# Mutating a helical minibinder against a Chitiniphilus chemotaxis protein

The site on this Chitiniphilus chemotaxis protein posed a mixed chemical problem. Its helices and an adjoining loop present methionine, leucine and proline among charged side chains, so a binder has to cover greasy surface while accommodating the polar groups beside it.

Target sequence: MDFDHAIMAHAEWRLKFTLAIGRQEQIDVAHVDADDCCTLGVWLKGDAGQLFGKLPAWADCVRLHEQFHHEASKVAATINGGHYYEAENMLLPGSSYCQASNELTGALNQLRDQAGL

Starting minibinder: SLRRLIRALRELSEEDIRRVLTMMLMGYDRNPDKRRASRRFIENLIDNSDNEEVREAFRAYLDTIDAIRDEMDDAERYRAIIRLIREIEREI

All structures and outcomes here were computed, and none was measured at the bench. The 92-residue starting design engaged the site mainly through helices 2 and 5. Each trial mutated the incumbent, the best design up to that point, and only improvements were carried forward. Residues belong to the binder unless identified as the target's.

## Trial 1: I85S and E89F

As a result of I85S and E89F, predicted affinity fell sharply. In helix 5, F89 still lay against target L19 but could not keep the salt bridge to target R23, while S85 only grazed target L15. R86 also lost its hydrogen bond to the backbone of target T18. Neither mutation could be blamed alone.

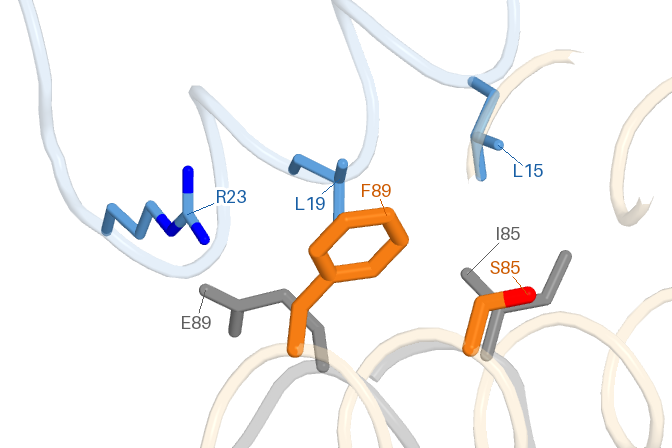
I85S and E89F beside target L15, L19 and R23, with old side chains gray, new ones orange and target residues blue. Only one of the repeated predictions is pictured each time, with dashes for its possible hydrogen bonds; the discussion ignores those that don't recur across predictions.

## Trial 2: I68M

Once I68M was introduced, the modelled interaction strengthened, making this the incumbent. Neither side chain at this helix 4 position made steady target contact, so the effect was presumably indirect. Among several shifts elsewhere, Y78 exchanged packing against target L91 for a hydrogen bond to its backbone.

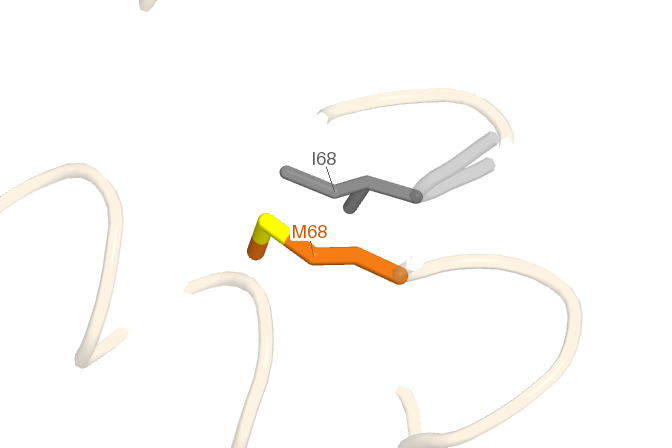
I68M, with no target residue close enough to draw.

## Trial 3: S1M

In terms of predicted binding, S1M was neither a gain nor a loss. The binder's first residue had no lasting contact with the target in either form.

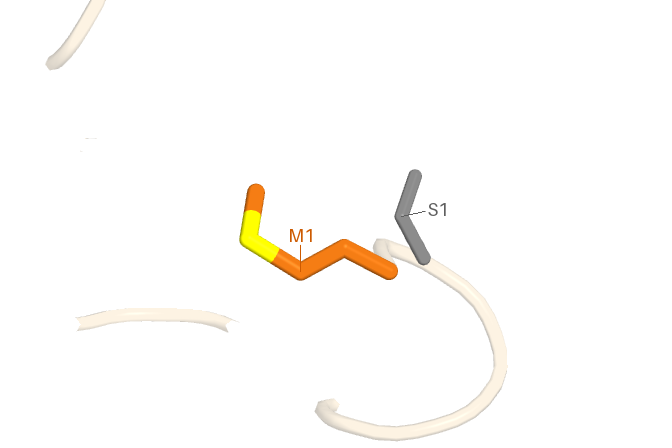
S1M, with no target residue within drawing range.

## Trial 4: R19K, I82Q and E89I

What R19K, I82Q and E89I produced was much weaker predicted binding. K19 settled against target M8, but Q82 gave up close packing on target T18 and I89 lost the salt bridge to target R23. Y78 and R86 both lost hydrogen bonds to the target backbone, suggesting that helix 5 sat less well.

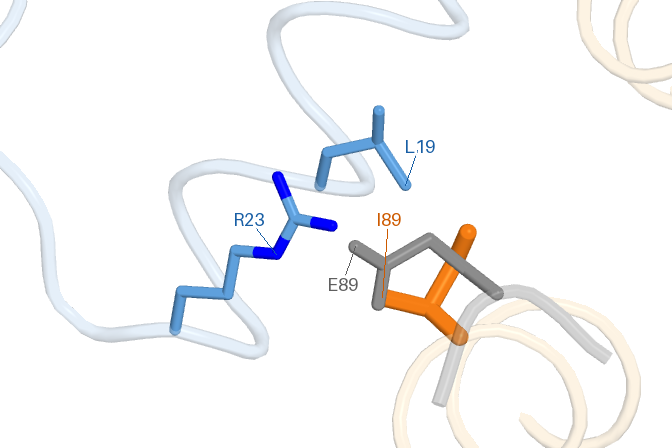
E89I beside target L19 and R23.

## Trial 5: L25D, M26W and R86T

All told, the L25D, M26W and R86T variant was predicted to bind far more weakly. Previously, L25 had covered target R14 and L15, and R86 had engaged target T18, G22 and E88. The variant could not be placed reliably, leaving no new contacts to interpret.

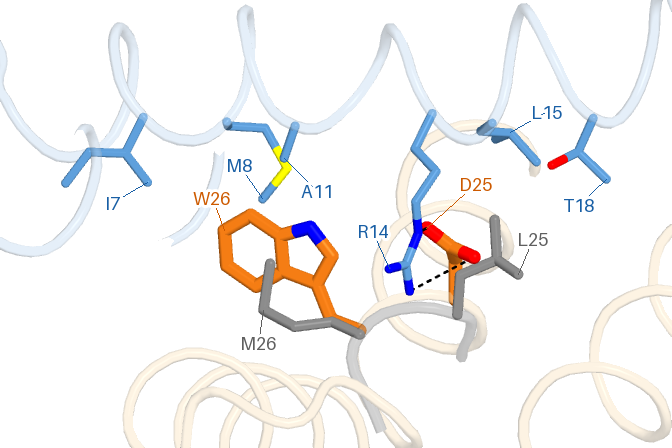
L25D and M26W with target I7, M8, A11, R14, L15 and T18.

## Trial 6: R30D

Between the incumbent and the R30D variant, neither was the better predicted binder. This loop residue stayed against target P93 and gained a hydrogen bond to the backbone of target G94, while T22 lost its packing on target E12. Charge apparently mattered little here.

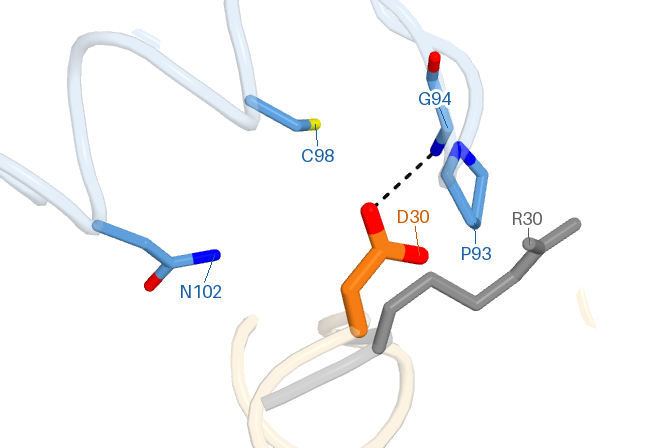
R30D with target P93, G94, C98 and N102.

## Trial 7: L21A

As a result of L21A, computed affinity dropped steeply. Alanine in helix 2 still touched target L15, but with three fewer carbons it probably buried much less of that leucine. A contact can persist while losing much of its value.

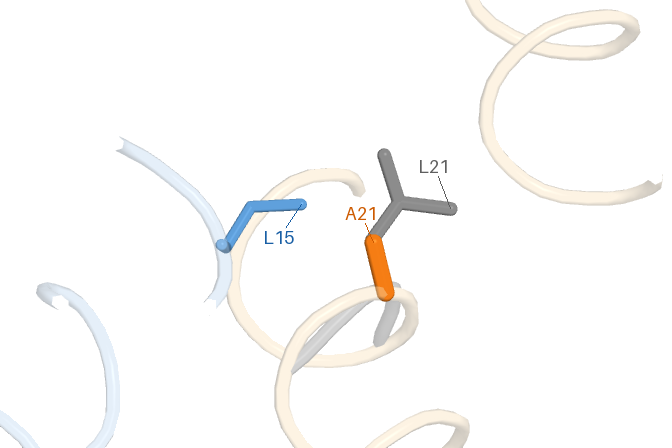
L21A against target L15.

## Trial 8: R19Q, Y28Q and A37Q

Once R19Q, Y28Q and A37Q were introduced, the predicted interaction strengthened, and all three joined the incumbent. Q19 rested on target M8, which arginine had only brushed, whereas Q28 and Q37 made little or no contact. D74, Y78 and R79 also gained packing on target P93, L91 and L92, respectively. Better coverage of that loop may have helped, though no mutation could be credited individually.

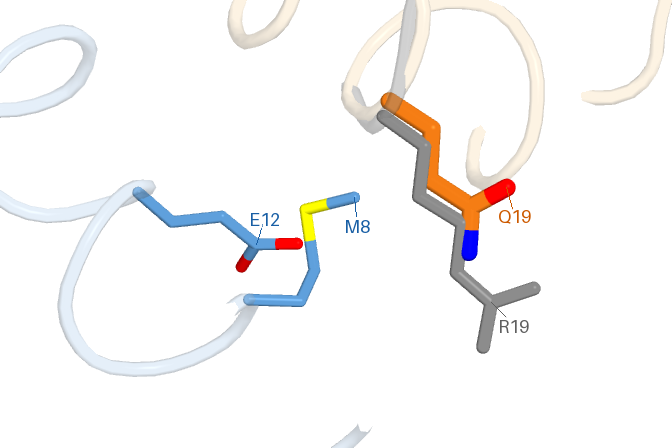
R19Q beside target M8 and E12.

## Trial 9: N31D

For modelled binding, N31D was neither an advance nor a setback. Aspartate, nearly identical in shape to asparagine, kept the contact with target N102.

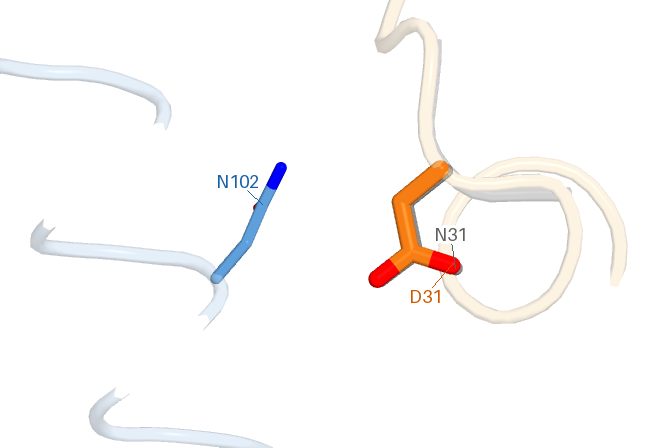
N31D beside target N102.

## Trial 10: Q28E

What Q28E produced was essentially unaltered predicted binding. A glancing contact with target P93 disappeared, and M26 gained packing on target A11. The new charge had no steady target partner.

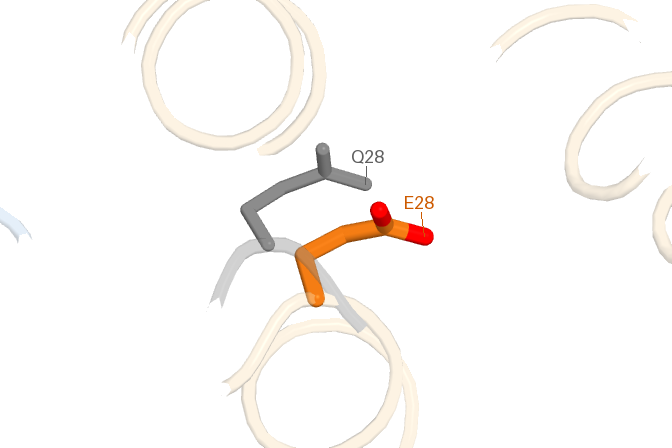
Q28E, with no target residue near enough to show.

## Trial 11: M23D, R30N and Y78H

All told, the M23D, R30N and Y78H variant bound far more weakly in the prediction. D23 scarcely reached target M8, and N30 let go of target P93. H78 retained target L92 and P93 but lost the tyrosine's contacts with target R14 and L91, including the hydrogen bond. Packing thinned at three places, any of which may have mattered.

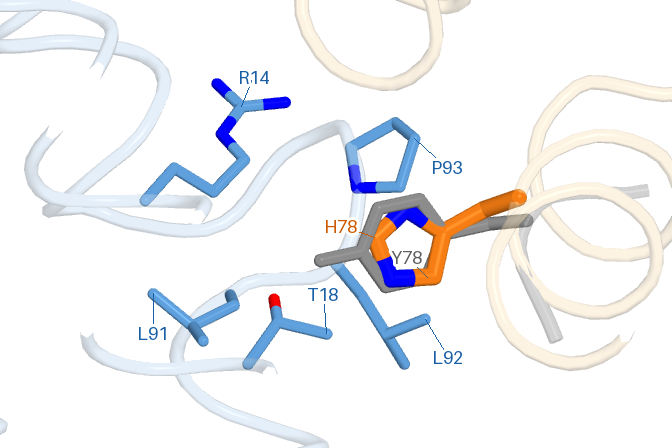
Y78H among target R14, T18, L91, L92 and P93.

## Trial 12: K34A and E89D

Of the incumbent and the K34A and E89D variant, the better predicted binder was the variant, which took its place. A34 gave up hydrogen bonds to target S101 and N102, while the shorter D89 preserved both packing on target L19 and the salt bridge to target R23. The gain may have come from R18, which newly paired with target E12 and lay against target L15.

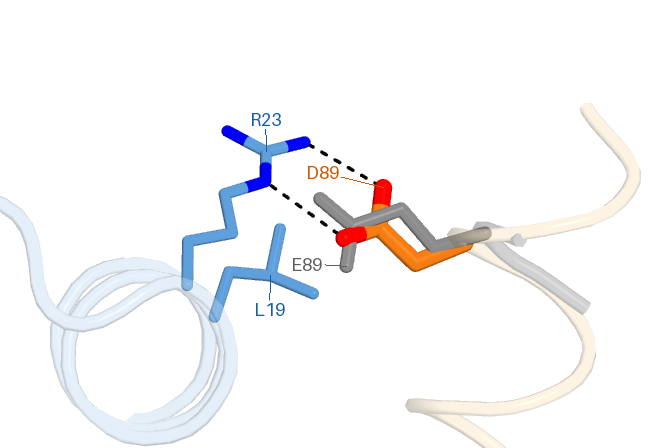
E89D beside target L19 and R23.

## Trial 13: N31S, A34P and D74E

In terms of computed binding, N31S, A34P and D74E came out level with the incumbent. P34 picked up packing on target N102 as S31 relinquished it, and E74 stayed on target P93.

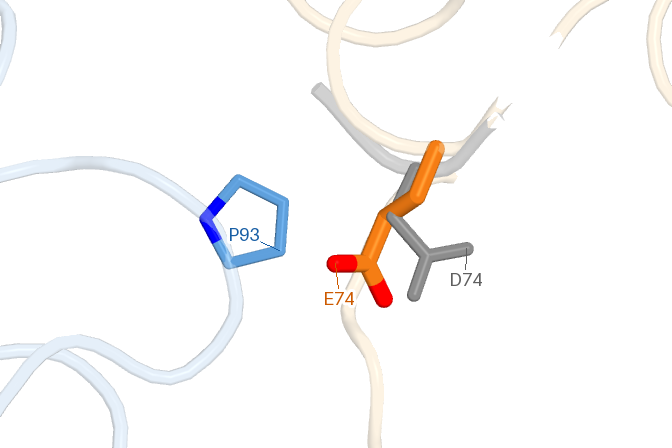
D74E beside target P93.

## Trial 14: Q19R, D33E and I82R

What Q19R, D33E and I82R yielded was about the same predicted binding. R19 kept target M8, and E33 made no steady contact. R82 traded packing on target T18 for a salt bridge to target E88. Losses elsewhere, including the R18 salt bridge and Y78 hydrogen bond, may have offset any benefit.

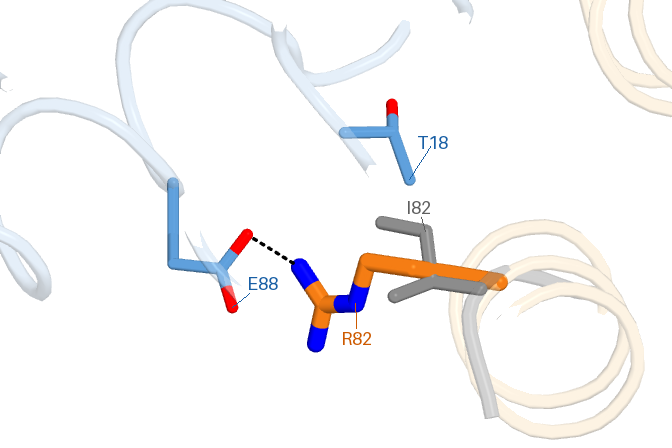
I82R with target T18 and E88.

## Trial 15: D89N

Overall, the D89N variant was predicted to bind no differently. The amide stayed against target L19 but lost the salt bridge to target R23. Since this removed charge with little change in shape, that ion pair appeared dispensable.

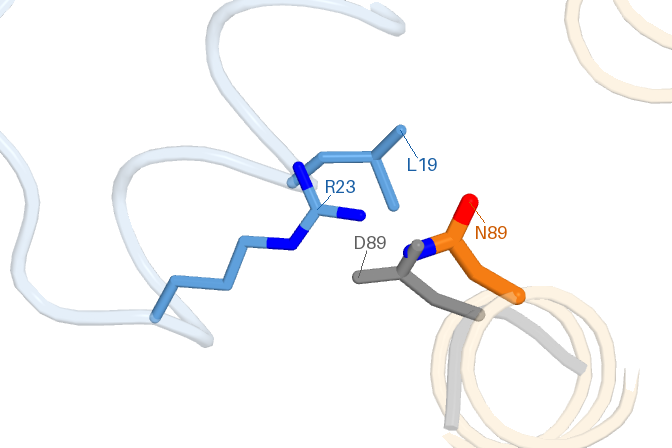
D89N beside target L19 and R23.

## Trial 16: L25F and Y78M

Of the incumbent and the L25F and Y78M variant, the better predicted binder was the incumbent. F25 extended its reach to target T18, but M78, lacking the ring and hydroxyl, lost both packing and hydrogen bonding with target L91. D29 also lost its polar links to target R14 and N102. The new contacts apparently did not compensate.

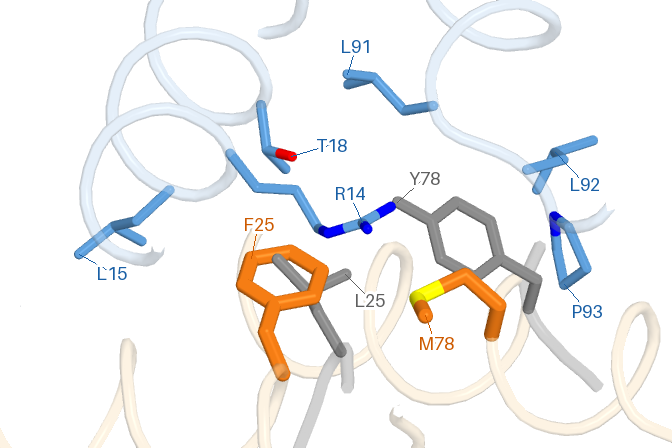
L25F and Y78M with target R14, L15, T18, L91, L92 and P93.

## Trial 17: L25D and R86T

As a result of L25D and R86T, predicted affinity decreased greatly. D25 formed a salt bridge with target R14 but abandoned target L15. T86 only brushed the surface, losing the hydrogen bond to target T18 and the salt bridge to target E88. Desolvating a carboxylate in a leucine's place is probably costly, though the two effects were not separated.

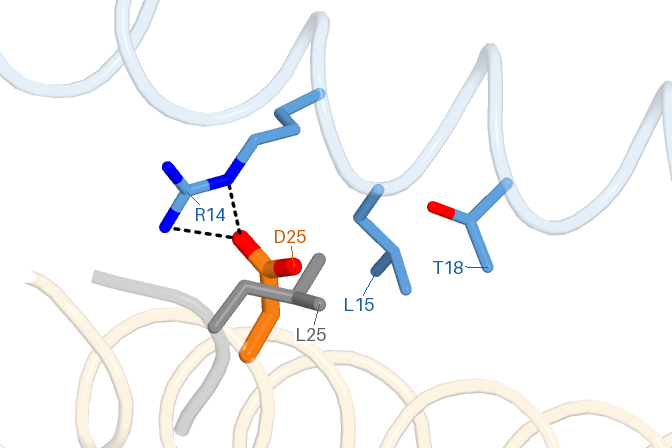
L25D beside target R14, L15 and T18.

## Trial 18: R30D and D89V

Once R30D and D89V were introduced, the modelled interaction persisted much as before. D30 again hydrogen-bonded to the backbone of target G94, and V89 covered target L19 without pairing with target R23, further evidence that this charge was optional.

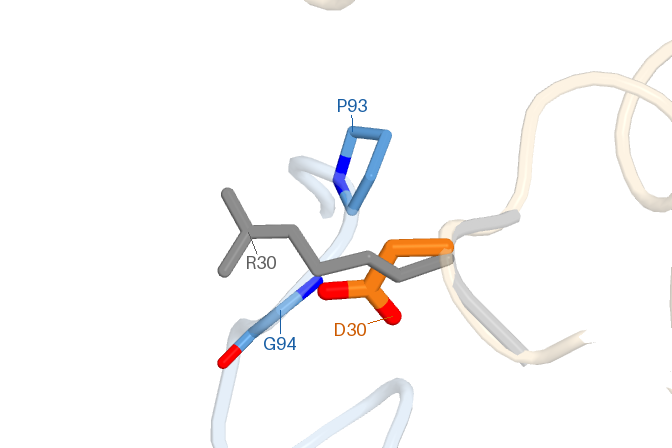
R30D beside target P93 and G94.

## The final design and what the target wants

The best design was the incumbent from trial 12, carrying R19Q, Y28Q, K34A, A37Q, I68M and E89D. It was predicted to bind far better than the start, with a confidently modelled interface.

Final sequence: SLRRLIRALRELSEEDIRQVLTMMLMGQDRNPDARRQSRRFIENLIDNSDNEEVREAFRAYLDTIDAMRDEMDDAERYRAIIRLIREIDREI

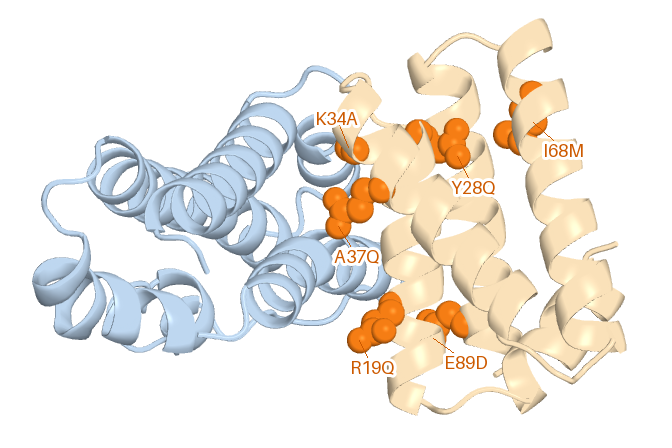
The final complex, with the target pale blue, the binder pale orange and side chains differing from the start as orange spheres.

On helix 2, the predictions favored substantial nonpolar side chains: L21 and L25 over target L15, and M23 on target M8. The evidence was cleanest for L21, the only one of these mutated alone. Flanking them, R18 and D29 complemented target E12 and R14.

On helix 5, they favored tyrosine at 78 and arginine at 86, each combining packing with a hydrogen bond to the target backbone, although both were changed only alongside other positions. Position 82 accepted isoleucine or, with accompanying mutations, arginine. Position 89 covered target L19 with aspartate, asparagine or valine and needed no charge, while positions 1, 28, 30 and 31 tolerated change.

The predictions argued against shrinking L21, and against combinations that put aspartate at 23 or 25, replaced Y78, or broke the R86 hydrogen bond. New salt bridges did not make up for lost packing reliably enough to justify that trade.